A minibinder against Coxiella burnetii phosphosulfolactate synthase

The target is phosphosulfolactate synthase from Coxiella burnetii: MEKPLAFDFISLPQRAPKPRQEGLTSVIDKGLSLQETEALLDRGGDFIDILKLGFGTSRIYSRKKLLQKLSLLKKAGIIVCPGGTFFEIAYFQNKIAEYFEACQQLGFNGIEISDGVDAIDIEMKVNFIKKNNWDLPFLLR

The starting design is a 65-residue minibinder: MPRFRLIAYYTDPDDDDEYDTAVDLDGQLVATVTTEPALFALMEELARRAKGRPGARLTLIIVPE

In silico complex, binder last:
């Protein structure tokens, strides 16, 4: 049962149901535990459209915990992707195929390609993915 | 048939910064494309446009559907 809002006398704009076409909210997750993630979803999961895992979280989650976390987030209608630095590091290590496969197996439902801080801009990244279509099973599904 | 949703928007910070973790995206593009060539054509065009917008970083999120 929903509690009365503290400011019930203020008219609030209607928020479209997910998936939204505009007014999206993106969140960066810097290492929330499973319990903290559940609390976030209970409080405001409907207001979050995209959750990006910061690269620093690569040192935090076991595979088992990450699988559980991604399942929770996807059930809330959230697009969950690793932040763009994950792709950039995989590119420099010649591990893009392995990266896409891992994203699929872990249950990420989005891939972020963004401008980085290195010499490789987003246009170069897009062209690289296009030319190497053989190892993009995530994108072919 | 494969379907993709492409979400595009600009951000200032990288994904590891110690900044506000919630951002409302204004001026974003959300598009559904049904083929890989259409997906890449749109991504290429958006990347080209981003070169004309100094000081902002383009983010693309590809969502297979």
């Amino acid at each position: 049962m929903e509690k009365p809002l503290a400011f019930d006398f203020i008219s609030l704009p209607q928020r479209a149901p997910k998936p939204r076409q505009e007014g999206l909210t993106s969140v960066i997750d810097k290492g929330l535990s499973l319990q903290e993630t559940e609390a976030l979803l209970d409080r405001g999961g409907d207001f979050i459209d995209i959750l990006k895992l910061g690269f620093g979280t690569s040192r935090i989650y076991s595979r088992k915990k990450l699988l559980q976390k991604l399942s929770l987030l996807k059930k809330a209608g959230i697009i969950v992707c690793p932040g763009g630095t994950f792709f950039e590091i995989a590119y420099f290590q010649n591990k893009i195929a392995e990266y896409f496969e891992a994203c699929q197996q872990l249950g990420f439902n989005g891939i972020e390609i963004s401008d980085g801080v290195d010499a490789i801009d987003i246009e170069m990244k897009v062209n690289f993915i296009k030319k190497n279509n053989w190892d993009l099973p995530f994108l072919l599904r | 048939m494969p379907r993709f949703r492409l979400i595009a928007y600009y951000t200032d910070p990288d994904d590891d910064d110690e900044y506000d973790t919630a951002v409302d995206l204004d001026g974003q593009l959300v598009a559904t494309v049904t083929t890989e060539p259409a997906l890449f054509a749109l991504m290429e065009e958006l990347a080209r446009r981003a070169k004309g917008r100094p000081g902002a970083r383009l983010t693309l999120i590809i969502v297979p559907e």

All structures and binding outcomes here are computed predictions, and none comes from an assay.

The site offers two strands for backbone pairing. Binder residues 21 to 25 run along target Leu24 to Ile28, and the binder's fourth strand runs along target Ile111 to Asp115. The binder's helix lies against a target helix bearing Glu123, Val126 and Lys130. Each variant is made from the working design, the best so far, and compared with it.

The model says that Glu18 to Asp, Val23 to Thr, Glu36 to Leu and Leu60 to Asn leave the interface about as strong, and they are not kept. In the fourth strand, Asn60 gives up leucine's packing against target Ile113 and Ile122, but keeps the strand pairing and adds hydrogen bonds to target Ile113 and Ser114. These may offset the lost nonpolar contact.

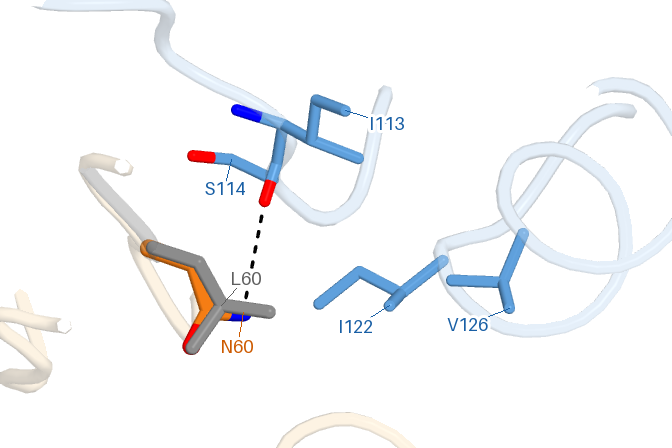
Binder Leu60 to Asn, with the old side chain gray, the new one orange, and target Ile113, Ser114, Ile122 and Val126 blue. Only one of the repeated predictions is pictured each time, with dashes for its possible hydrogen bonds; only those that persist from model to model count as bonds in the text.

The predicted outcome of Asp15 to His, Leu25 to Tyr, Arg48 to His and Leu60 to Val is a loss of binding. Binder Leu25, in a loop, pairs with the backbone of target Leu24 and rests against it and Ser26, whereas tyrosine only grazes Leu24. The shorter Val60 stays paired but loses its packing with target Ile113 and Ile122. Since Asn60 also loses that packing without evident cost, position 25 seems the likelier cause.

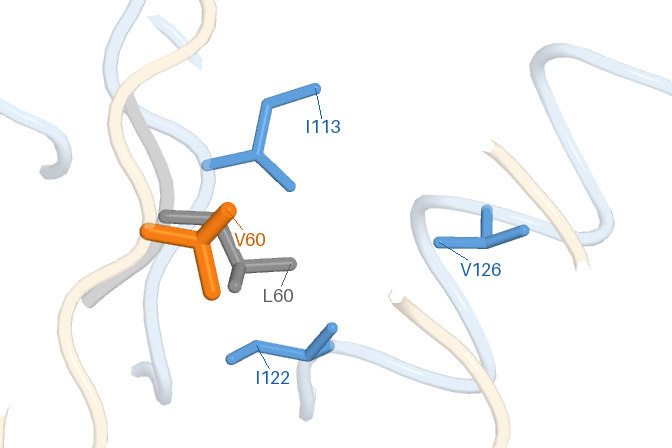
Binder Leu60 to Val, with target Ile113, Ile122 and Val126.

Calculations indicate that Asp17 to Tyr, Leu25 to Ala and Arg57 to Ala disfavor complex formation. Binder Tyr17 reaches target Ile28, and Ala57 lies against target Gly116 where arginine lay against Asp115. Binder Ala25 loses both leucine's packing and its backbone hydrogen bond, suggesting that the leucine side chain helps seat this loop.

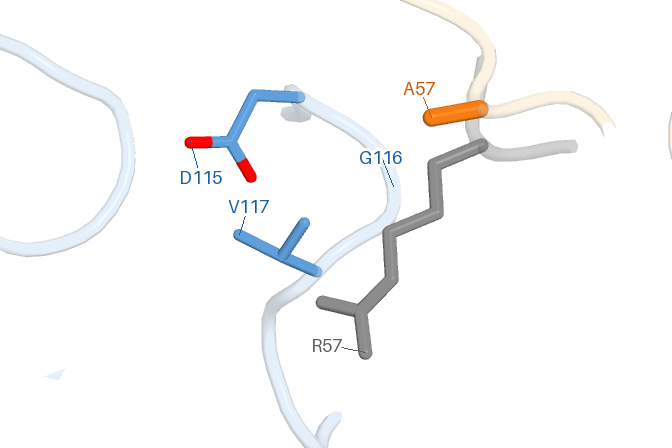
Binder Arg57 to Ala, with target Asp115, Gly116 and Val117.

The variant with Glu36 to Lys, Glu44 to Leu, Ile61 to Gln and Ile62 to Phe looks, in the model, like a worse binder than the working design. On the binder helix, Leu44 cannot keep the salt bridge to target Lys130. Binder Gln61 moves from target Ile50 and Glu112 to Ile79, and Phe62 pairs with target Asn109 instead of Ile111. The end of the fourth strand appears to slip out of register.

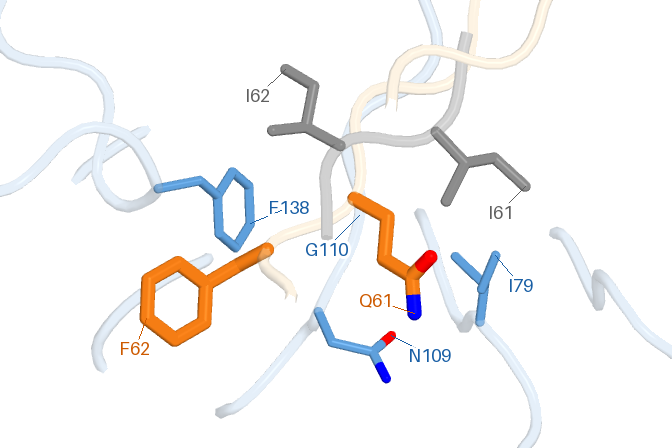
Binder Ile62 to Phe and Ile61 to Gln, with the old binder laid onto the new pose beside target Ile79, Asn109, Gly110 and Phe138.

Tyr19 to Asp, Val23 to Arg and Glu44 to Gln are predicted to strengthen binding, and this variant becomes the working design. Binder Gln44 trades the salt bridge with target Lys130 for hydrogen bonds to both Asn127 and Lys130, a pair that suits an amide able to donate and accept. Binder Arg23 keeps the backbone bond to target Ser26, while Asp19 drops a faint contact with target Lys30. Gln44 is a plausible contributor, but its effect is not isolated.

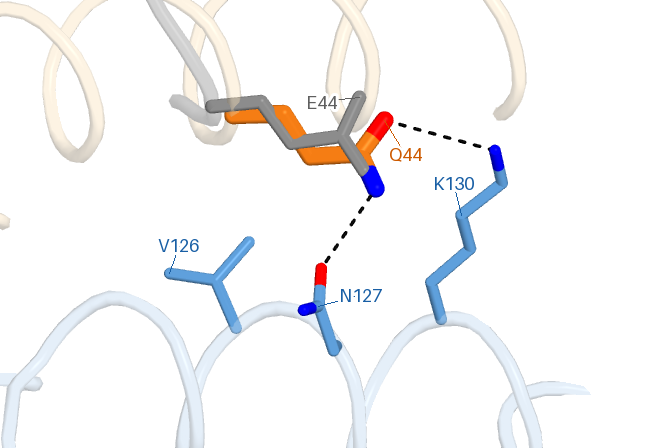
Binder Glu44 to Gln, with target Val126, Asn127 and Lys130.

In predicted binding, Arg3 to Lys, Gln28 to Tyr, Phe40 to Leu and Met43 to Pro make the binder far inferior to the working design. The model cannot place it reliably, so its contacts are unknown. In the working design, Gln28 meets target Glu22 and Leu24, Phe40 covers target Ile129, Lys130 and Asn133, and Met43 meets target Val126. A proline within the binder helix may disrupt that face.

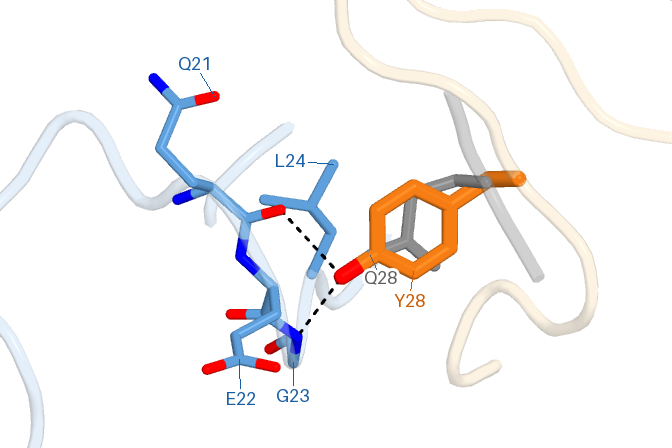
Binder Gln28 to Tyr, with target Gln21, Glu22, Gly23 and Leu24.

According to the model, Phe4 to Trp, Asp17 to Ile, Thr21 to Leu and Leu60 to Tyr weaken the interface. The larger Trp4 and Tyr60 reach target Leu140 and Val126 respectively. In the binder loop, however, Ile17 loses contact with target Ile28, and Leu21 loses the backbone bond to it. Loosening this loop may cost more than the aromatic rings add.

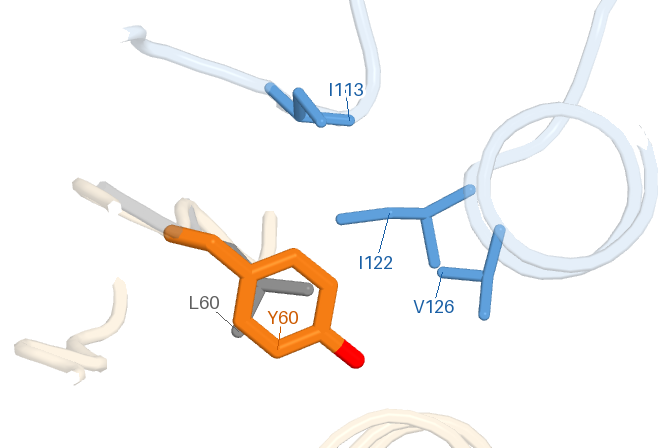
Binder Leu60 to Tyr, with target Ile113, Ile122 and Val126.

The computed result of Val30 to Ile, Phe40 to Trp, Arg57 to Lys and Ile62 to Ser is a large loss of binding. The binder shifts: Trp40 sits by target Glu123 and Val126, Lys57 forms a salt bridge with target Glu88, and Ser62 hydrogen-bonds to target Asn132 and Asn133. Binder Gln44 loses its hydrogen bonds. Extra bulk at 40 and a small polar group at 62 may both fit the original position poorly.

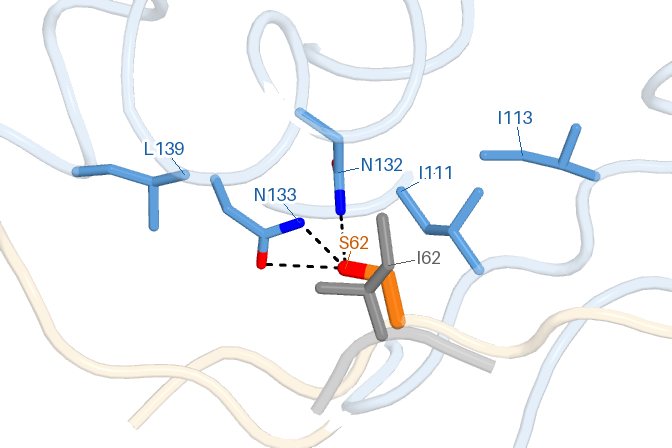
Binder Ile62 to Ser, with target Ile111, Ile113, Asn132, Asn133 and Leu139.

Calculations indicate that Arg5 to Lys, Thr21 to Arg, Val30 to Leu and Ala56 to Ile strongly disfavor the complex. No dependable arrangement emerges, so contacts cannot identify the cause. The interactions at risk include binder Arg5 with target Pro19, binder Val30 with target Gln21 and Leu24, and the backbone bond from position 21 to target Ile28.

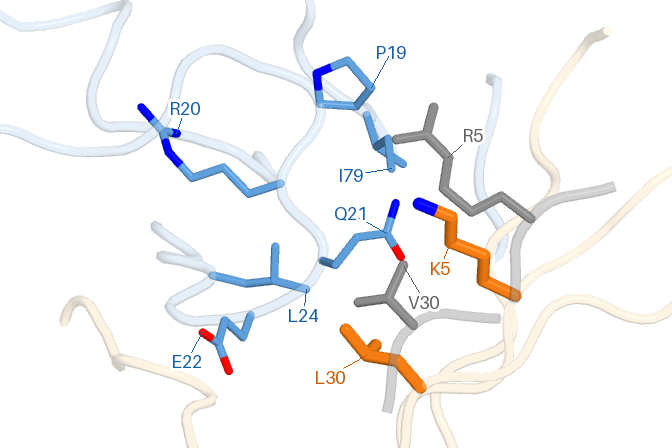
Binder Val30 to Leu and Arg5 to Lys, with target Pro19, Gln21, Leu24 and Ile79.

With Glu18 to Asp, Gln44 to Pro and Pro64 to Phe, the modelled variant looks like a poorer binder than the working design. Binder Phe64 leaves target Phe138 to spread over Phe108 to Ile111 and Leu140. But Pro44 cannot hydrogen-bond to target Asn127 and Lys130 and probably strains the helix, and the binder loop loses its bonds to target Lys30 and Ile28. The added packing apparently does not compensate.

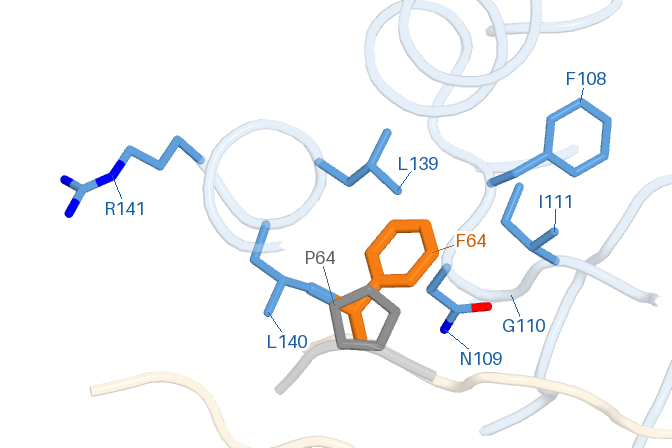
Binder Pro64 to Phe, with target Phe108 to Ile111 and Leu139 to Arg141.

Ile7 to Glu, Lys51 to His, Leu58 to Tyr and Leu60 to Phe are expected to weaken binding greatly. The model finds no convincing placement. Glu7 puts a charge where isoleucine meets target Leu24 and Ile50, and His51 is unlikely to sustain lysine's salt bridges to target Asp121 and Glu123. Rings at both 58 and 60 might also crowd target Ile122.

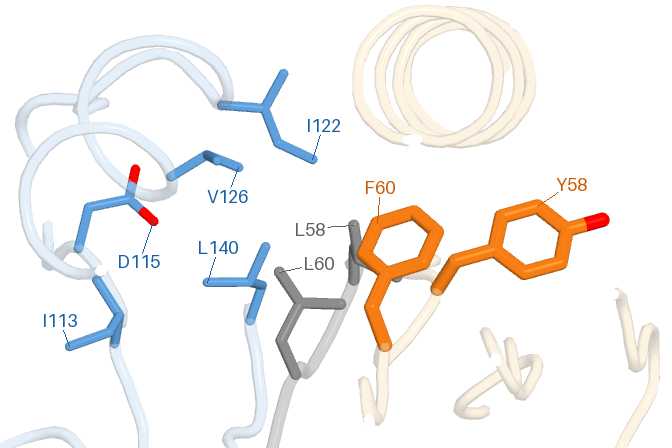
Binder Leu60 to Phe and Leu58 to Tyr, with target Ile113, Asp115, Ile122 and Val126.

For predicted binding, Asp20 to Glu, Thr21 to Asp, Gln28 to Ala and Leu46 to Gln make the binder superior, and all are carried into the working design. Binder Glu20 still only brushes target Ile28, and Asp21 keeps the backbone bond to it. Ala28 gives up contact with target Glu22 and Leu24, while position 46 stays off the interface. These contacts do not explain the gain.

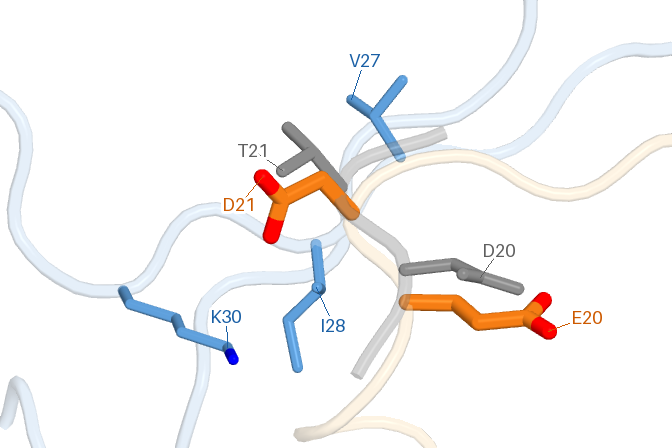
Binder Thr21 to Asp and Asp20 to Glu, with target Val27, Ile28 and Lys30.

The model says that Ala22 to Val, Leu58 to Pro and Ile61 to Leu weaken the interface. Binder Val22 settles against target Val27, and Leu61 adds contact with target Cys81, Gly110 and Ile111. Pro58, which has no backbone NH, keeps only part of leucine's hydrogen bonding to target Asp115, and binder Arg57 loses its contact there. Fraying at the start of this strand may outweigh the extra packing.

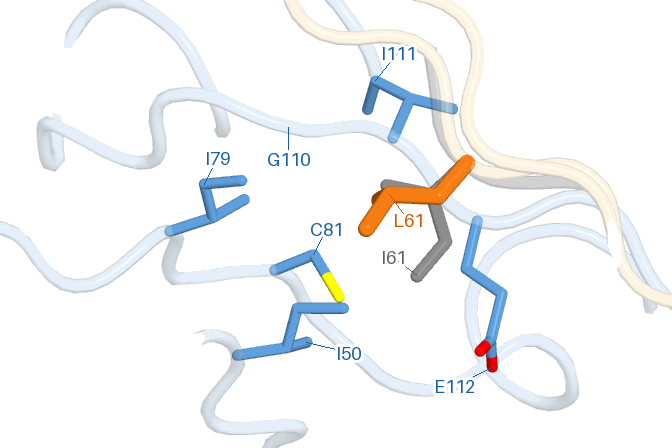
Binder Ile61 to Leu, with target Ile50, Ile79, Cys81 and Gly110 to Glu112.

The predicted outcome of Pro13 to Asp, Asp21 to Ala, Ala22 to Val and Thr59 to Ser is no real change in binding, so the working design stands. Binder Ala21 keeps the backbone bond to target Ile28. Ser59 loses contact with target Ser114 but hydrogen-bonds to target Glu112, as binder Tyr9 now does too. Val22 is tolerated here, which points toward Pro58 or Leu61 in the preceding loss.

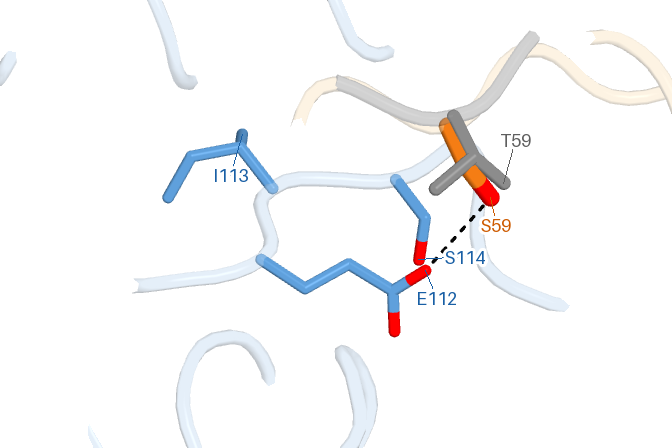
Binder Thr59 to Ser, with target Glu112, Ile113 and Ser114.

Calculations indicate that Pro13 to Ala, Pro37 to Glu and Ala38 to Pro are neutral toward complex formation, and they are not kept. None of these positions holds a lasting contact with the target before or after. Pro38 is probably tolerated because it lies in the helix's first turn, where a backbone NH is less needed.

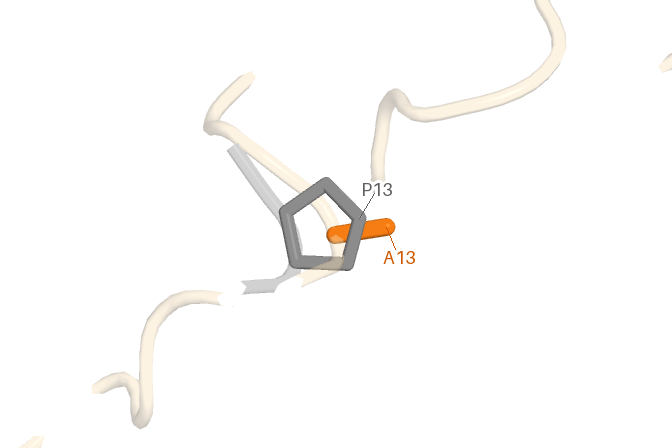
Binder Pro13 to Ala, with no target residue near enough to draw.

The variant with Asp24 to Ser, Arg57 to Asn, Leu58 to Pro and Leu60 to Tyr looks, by prediction, like a far worse binder. Binder Ser24 loses the hydrogen bond to target Thr25, and Pro58 no longer pairs with target Asp115, although Asn57 bonds to it. Tyr60 stays paired with target Ile113, but binder Phe40 and Gln44 lose part of their hold on the target helix. The cost seems spread across the site.

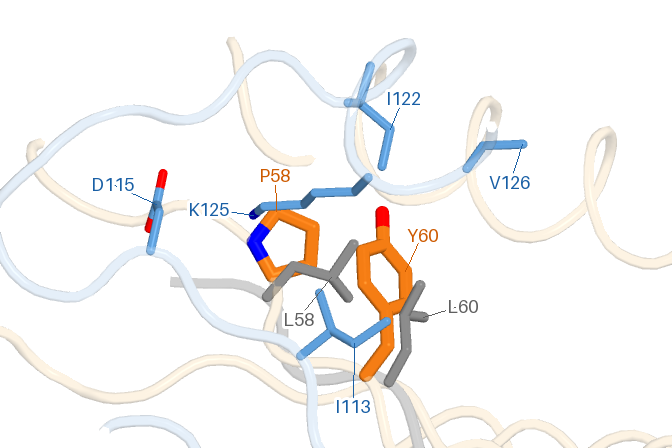
Binder Leu60 to Tyr and Leu58 to Pro, with target Ile113, Asp115, Ile122, Lys125 and Val126.

Tyr9 to Gln, Leu25 to Ser, Leu60 to Val and Ile62 to Tyr are predicted to weaken binding sharply. The modelled complex is too uncertain to read. Ser25 removes the nonpolar side chain that rests on target Leu24 and Ser26, and Tyr62 may be too large where isoleucine meets target Leu139. Both ideas agree with the earlier variants at these positions.

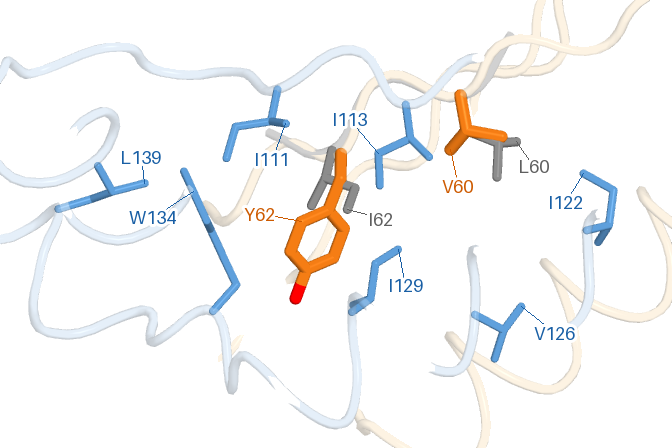
Binder Ile62 to Tyr and Leu60 to Val, with target Ile111, Ile113, Ile122, Trp134 and Leu139.

The best design overall carries Tyr19 to Asp, Asp20 to Glu, Thr21 to Asp, Val23 to Arg, Gln28 to Ala, Glu44 to Gln and Leu46 to Gln. It is predicted to bind far better than the starting design, and its interface is modelled with confidence.

Its sequence is: MPRFRLIAYYTDPDDDDEDEDARDLDGALVATVTTEPALFALMQEQARRAKGRPGARLTLIIVPE

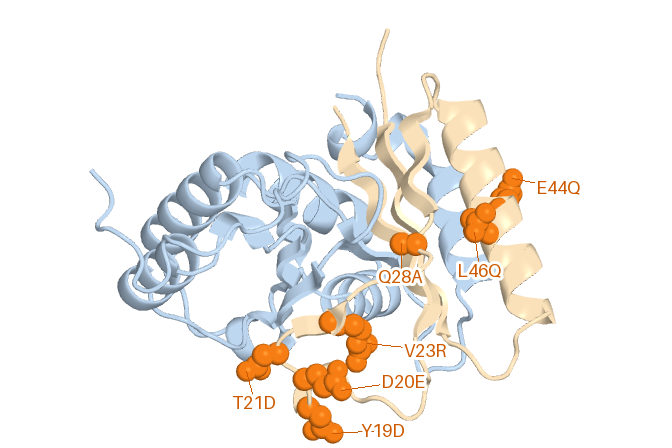
The final complex, with the target pale blue, the binder pale orange, and side chains that differ from the start as orange spheres.

The predictions favor a binder that pairs with both target strands while covering the target helix, though preferences at single positions are inferred from grouped mutations. Along target Leu24 to Ile28, they favor backbone bonds from binder positions 21, 23 and 25. Threonine, aspartate and alanine all keep the bond at 21, position 23 accepts varied side chains, and 25 does best as leucine. Nonpolar Ile7 and Val30 on the binder help cover target Leu24.

Along target Ile111 to Asp115, the favored binder strand keeps Arg57 and the aliphatic Leu58, Ile61 and Ile62, with leucine or possibly asparagine at 60 and a small hydroxyl side chain at 59. On the binder helix, the predictions favor phenylalanine at 40, methionine at 43, an amide at 44 facing target Asn127 and Lys130, and a positive charge at 51 facing target Asp121 and Glu123. They argue against proline in mid-helix or at 58, aromatic rings at 60 or 62, replacing Leu25, and gaining packing at the expense of backbone pairing.